Interviewer: The nanobody covers a surface made mostly of beta strands on its target, a MoaD/ThiS family protein from Pseudomonadota.

The target sequence is: MLNVKVATRLREIYEIPPGAYKVEADTVDSVIAKLDADFPGIRGDVLLQEGGVRPDVVIYLDGEPLAATETARSVAGVSTMRIVQAMAGG

The starting nanobody is: QVQLQESGGGLVQPGGSLRLSCAASGSDFSIDFFGWYRQPPGKQREWVATILDNGRAYYADSVKGRFAISRDNAKNTVYLQMNDLKPEDTAVYYCNAVYDDDFSWGQGTQVTVSS

Numbering each chain sequentially, how do they meet?

Designer: The binder's CDR1 lies against target Y60, G63 and R82, its CDR2 against G63 and E64, and its CDR3 along the strand from R82 to Q85. Framework residues also make contact. These structures and all the outcomes are computed, so experiments might show something different.

Interviewer: Does the binder mutation F33→N leave binding intact?

Designer: No, it impairs predicted binding and is dropped. F33, in CDR1, rests against target Y60, G63 and R82. With asparagine the binder cannot be placed reliably, perhaps because a small polar amide cannot replace that broad ring.

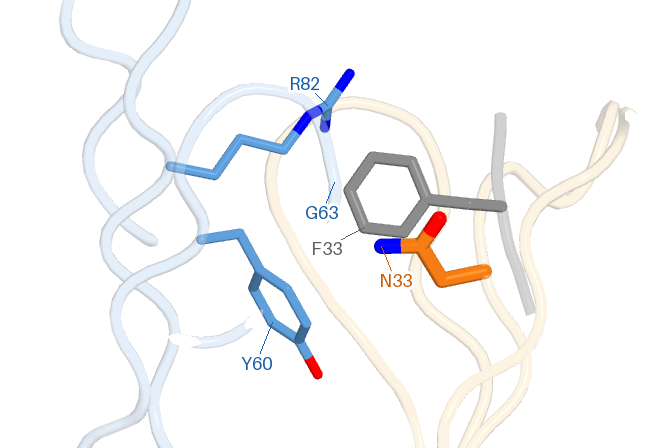
F33→N, with the old side chain in gray, the new in orange, and target Y60, G63 and R82 in blue. Each close-up shows one of several predicted models, with close polar atoms joined by dashes; only those that persist from model to model count as bonds in the text.

Interviewer: Does F103→L compromise recognition of the target?

Designer: No, predicted recognition improves, making this the best design so far. In CDR3, phenylalanine contacts target V84 and Q85, while leucine also reaches V58 and A86. The binder shifts and gives up some contacts, including its Y37 hydrogen bond to target Y60, but leucine seems to fit this largely nonpolar patch better.

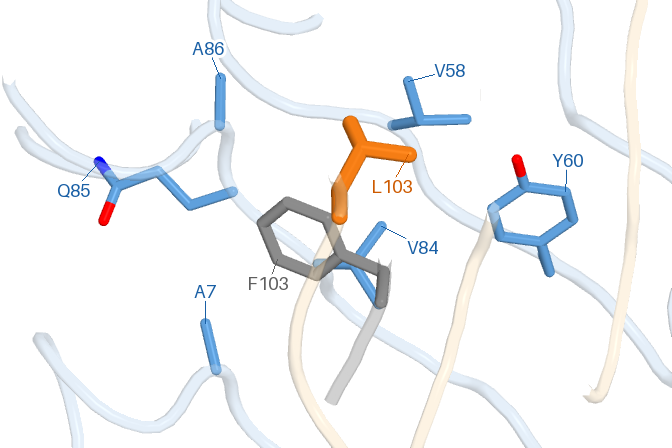
F103→L beside target V58, V84, Q85 and A86.

Interviewer: Is D32→Y/F33→K something I'd regret ordering, binding-wise?

Designer: Probably; predicted binding gets far worse. In CDR1, D32 forms a salt bridge with target R82, and F33 lies against the same arginine. The pair removes both acid and ring from those positions and brings in a positive charge. No dependable arrangement emerges, and this trial cannot divide the blame.

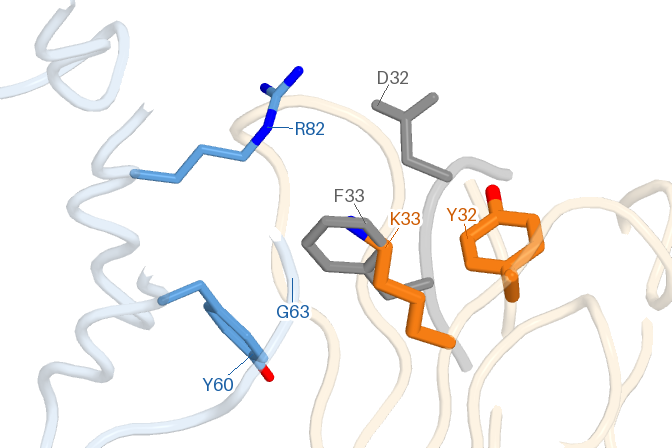
D32→Y/F33→K with target Y60, G63 and R82.

Interviewer: Does L52→F leave binding intact?

Designer: No, modelled binding weakens, so leucine stays. This CDR2 residue touches target G63, and the ring adds D62. However, binder F33 loses target G63, and binder D102 loses its hydrogen bond to target T8. Those losses may outweigh new contacts made by the framework.

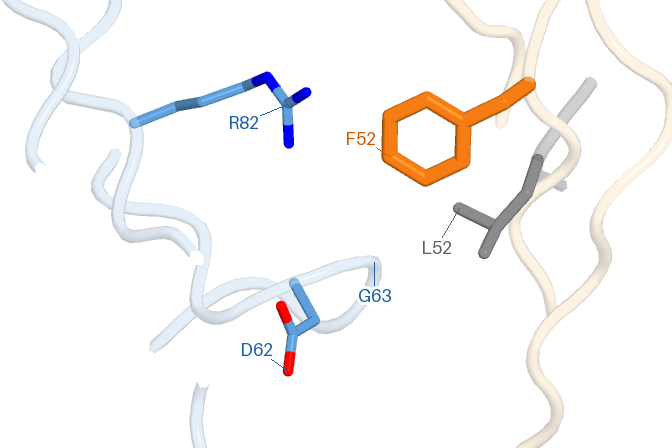
L52→F near target D62, G63 and R82.

Interviewer: Does F33→E compromise recognition?

Designer: Yes, severely, according to the prediction, which finds no trustworthy placement for the binder. The ring that covers target Y60, G63 and R82 is gone. An acid might seem a natural partner for arginine, but charge apparently cannot substitute for that packing.

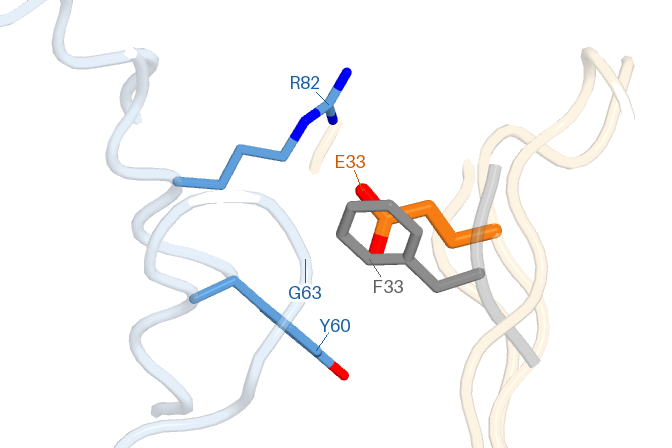
F33→E with target Y60, G63 and R82.

Interviewer: Would I regret ordering D32→L/L52→F?

Designer: Probably; binding is expected to get worse. Binder L32 only grazes target R82, with no salt bridge, and neighboring F33 loses that arginine too. Binder F52 touches target G63, as leucine does. Since L52→F alone also fares worse on this background, the cost of D32→L is unclear.

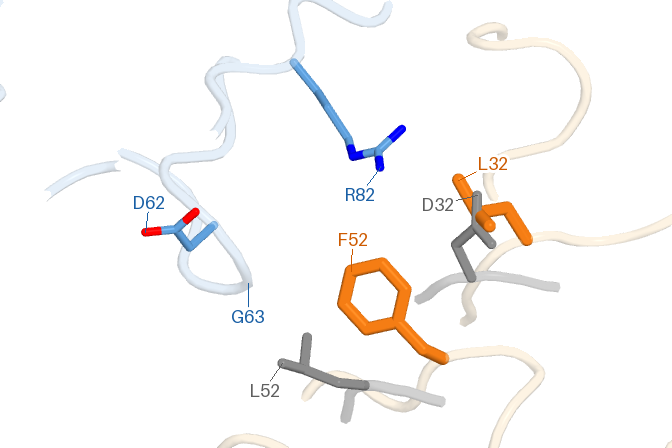
D32→L/L52→F with target D62, G63 and R82.

Interviewer: Does D102→G leave binding intact?

Designer: Yes, predicted binding is essentially untouched, and the mutation is not adopted. D102, in CDR3, hydrogen-bonds to target T8 and contacts M87, whereas glycine just brushes V84 and Q85. Binder D101 also loses its salt bridge to target R11. New contacts from framework Y37 and W47 may compensate.

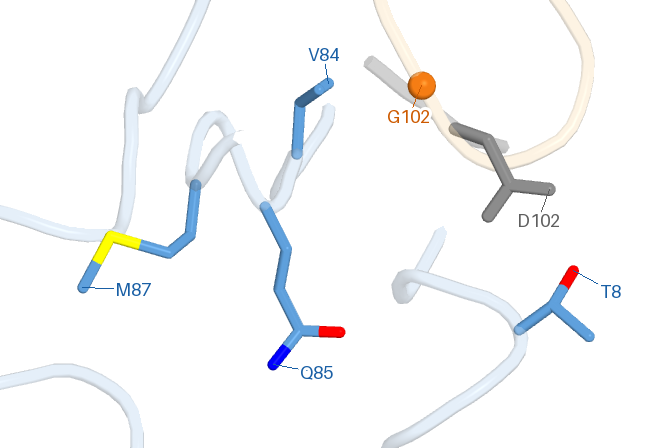
D102→G among target T8, V84, Q85 and M87.

Interviewer: Does L103→V compromise recognition?

Designer: Yes, computed recognition suffers. Leucine spans target V58, V84, Q85 and A86, while valine keeps only V84. The binder shifts and gains hydrogen bonds elsewhere, but these apparently do not make up for the shorter side chain's lost packing.

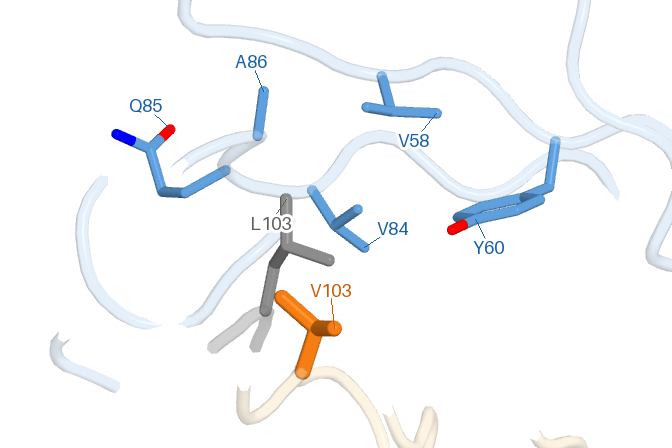
L103→V beside target V58, V84, Q85 and A86.

Interviewer: Is F33→H/L103→I an order I'd regret?

Designer: Probably; predicted binding falls sharply. Binder H33 keeps target Y60 but loses G63 and R82, while binder I103 keeps target V58 and A86 but loses V84 and Q85. A smaller, more polar ring and a differently branched chain may each contribute, as packing thins at both sites.

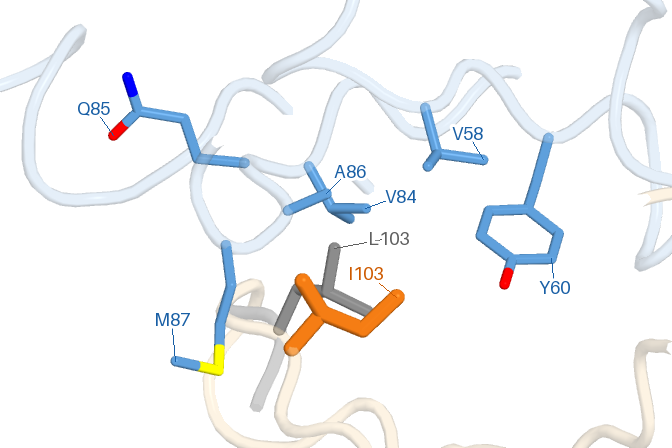
L103→I with target V58, V84, Q85 and A86.

Interviewer: Does binding stay intact with N96→T?

Designer: Yes, it is about the same in the model, and asparagine stays. In the best design so far, this CDR3 residue only skims target Y60, and threonine makes no lasting contact. Other contacts come and go, but there seems little to lose at the position itself.

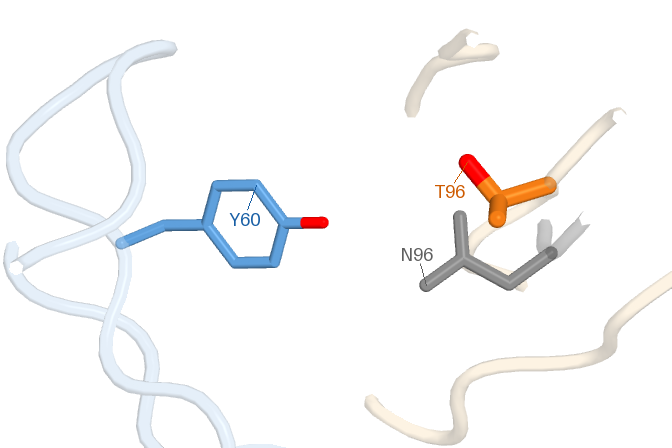
N96→T near target Y60.

Interviewer: Does L103→I on its own compromise recognition?

Designer: Yes, predicted recognition is compromised. Isoleucine holds target V84 and A86 but misses V58 and Q85. It matches leucine in size, yet branches closer to the backbone, as valine does. That suggests the patch is sensitive to shape as well as hydrophobicity.

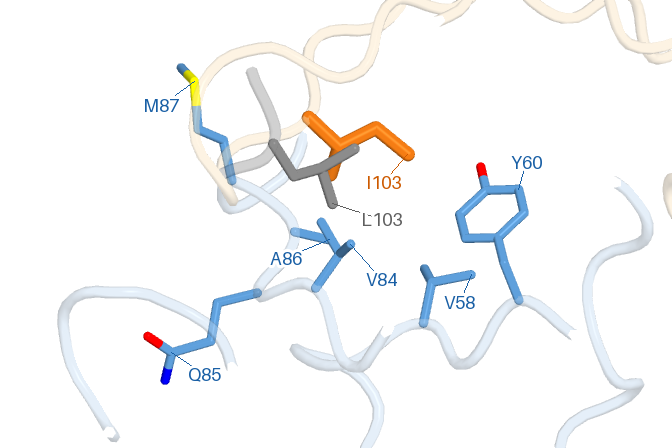
L103→I beside target V58, V84, Q85 and A86.

Interviewer: Would I regret ordering T50→S/D102→G?

Designer: No, it improves predicted binding, and both mutations join L103 in the best design so far. In CDR2, T50 has only glancing contact with target G63 and P65, whereas serine settles against G63 and hydrogen-bonds to its backbone. Binder G102 again gives up target T8 and M87. The binder shifts, bringing its Y37, W47 and Y58 against target P65, E64 and D62, respectively.

Since D102→G alone changes little, serine probably matters, by itself or together with the glycine. Lacking threonine's methyl group may let it approach the target backbone more comfortably.

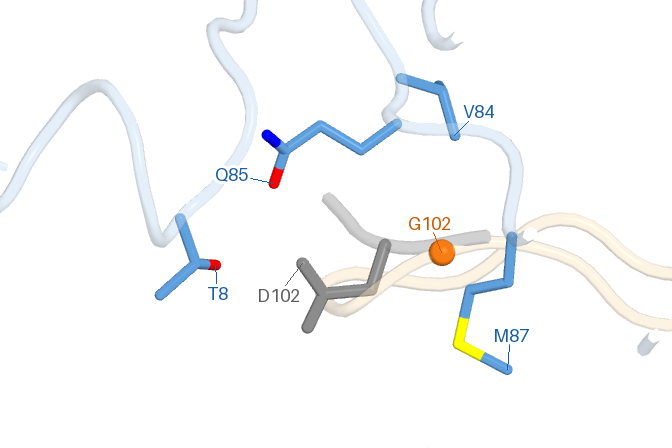
D102→G with target T8, V84, Q85 and M87.

Interviewer: Does F33→K leave binding intact?

Designer: No, it greatly impairs modelled binding, and the binder's position becomes uncertain. Lysine offers no flat face for target Y60, G63 and R82, and the arginine may repel it. Because asparagine and glutamate also fare badly, losing the ring is the likelier common cause.

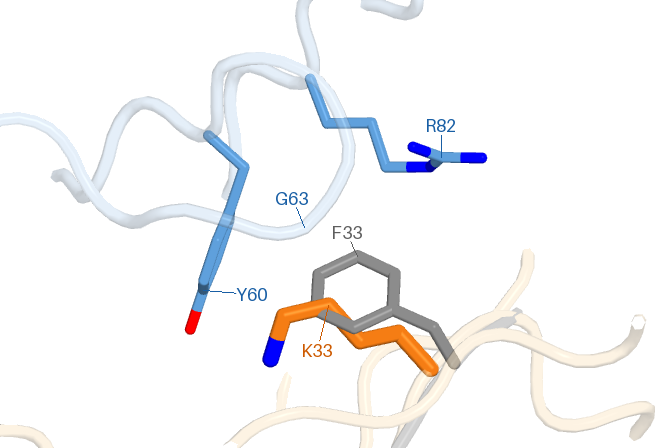
F33→K beside target Y60, G63 and R82.

Interviewer: Does L52→F compromise recognition on the current background?

Designer: No, predicted recognition improves, and F52 is carried forward. Leucine now sits at the fringe of target D62 and G63, while the larger ring lies against both. Binder W47 gains a hydrogen bond to the target's G63 backbone, and the backbone of binder Y99 gains one to target R82.

The ring reaches the same residues in its earlier, unfavorable solo trial. The shift accompanying T50→S/D102→G may let it do so without disturbing other contacts.

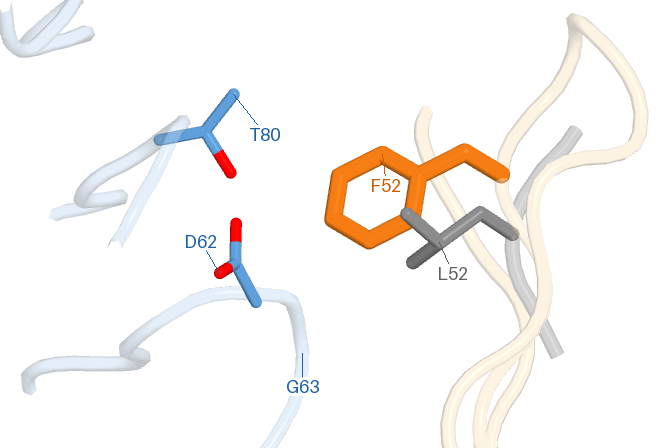
L52→F near target D62, G63 and T80.

Interviewer: Is D101→L something I'd regret ordering?

Designer: Not really; expected binding is about unchanged, so aspartate stays. This CDR3 residue now makes only faint contact with target T8 and Q85. Leucine leans on T8, but that contact may be too peripheral to matter.

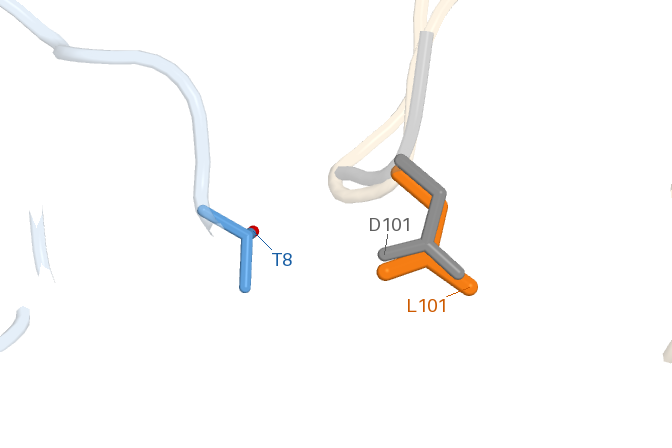
D101→L next to target T8.

Interviewer: Does L103→G leave binding intact?

Designer: No, predicted binding is far weaker. Leucine at this stage rests on target V84 and A86, whereas glycine merely brushes A88 and G89. Removing the side chain presumably leaves the nonpolar patch uncovered and may loosen CDR3.

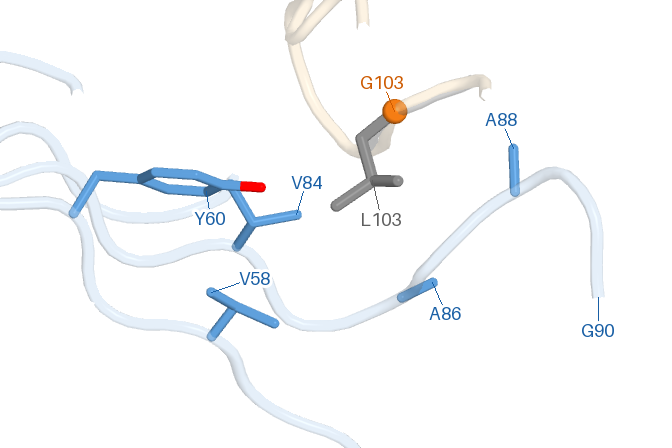
L103→G with target V58, V84, A86 and A88.

Interviewer: Does R56→H/G102→F compromise recognition?

Designer: Yes, computed recognition is much worse. In CDR2, R56 scarcely reaches target S79, and histidine finds no stable partner. Binder F102 gains packing against target Q85 and M87, and neighboring D101 engages target A7 and T8. But the binder loses the D32 salt bridge to target K5, the F33 contact with G63 and the Y99 hydrogen bond to R82. Bulk in CDR3 might strain the interface, though neither mutation is tested alone.

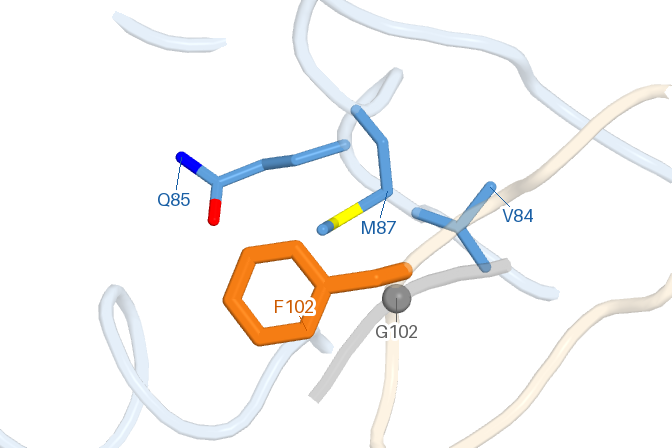
G102→F beside target V84, Q85 and M87.

Interviewer: Would I regret ordering D32→G?

Designer: Probably; predicted binding gets worse. Binder D32 forms salt bridges with target K5 and R82, which glycine cannot do. Binder F33 and Y99 also lose their hold on R82. Binder D100 picks up a salt bridge to that arginine, apparently without making up the difference.

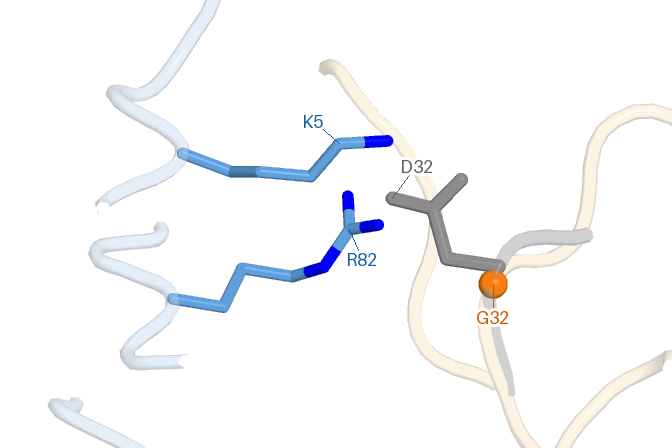
D32→G with target K5 and R82.

Interviewer: Does N96→I/V98→F leave binding intact?

Designer: No, it badly impairs predicted binding, and no credible complex emerges. In CDR3, N96 hardly meets target Y60, while V98 sits against Y60 and R82. A ring could crowd that spot, or isoleucine could be poorly tolerated, but there are no reliable new contacts to settle it.

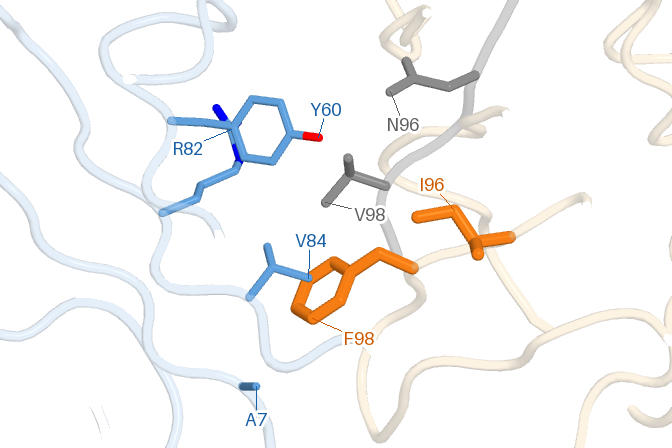
N96→I/V98→F near target A7, Y60, R82 and V84.

Interviewer: Which design comes out best overall?

Designer: The one carrying T50→S/L52→F/D102→G/F103→L. It is predicted to bind far better than the starting nanobody, with a confidently modelled interface.

Its sequence is: QVQLQESGGGLVQPGGSLRLSCAASGSDFSIDFFGWYRQPPGKQREWVASIFDNGRAYYADSVKGRFAISRDNAKNTVYLQMNDLKPEDTAVYYCNAVYDDGLSWGQGTQVTVSS

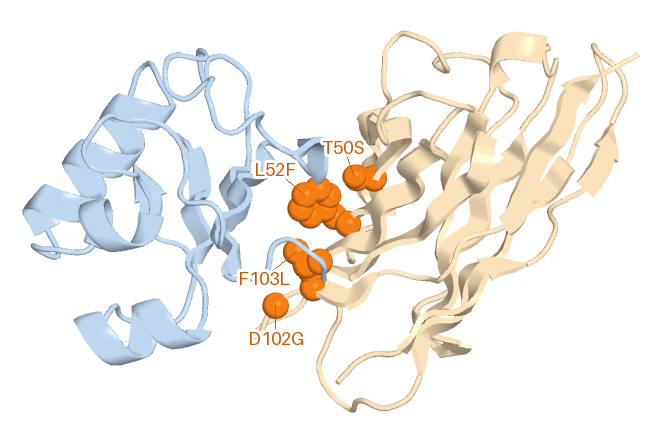
The whole final complex, with the target in pale blue, the binder in pale orange and the side chains that differ from the start as orange spheres.

Interviewer: What does this target want from a binder?

Designer: The predictions favor phenylalanine at binder position 33, against target Y60, G63 and R82, with an acid at binder 32 to meet target K5 and R82. At binder 103 they favor leucine, over target V84 and A86. Around target D62 and G63, they prefer a small hydrogen-bonding serine at binder 50 and phenylalanine at 52, although that ring helps only once the binder has S50 and G102. Binder V98 and the framework's Y37 and W47 supply further packing.

They argue against polar or charged replacements at binder 33, removing the acid at 32, and aromatic, shorter or beta-branched residues at 103. The pairs that put phenylalanine at binder 98 or 102 also fare poorly, while threonine at 96 and leucine at 101 make little predicted difference.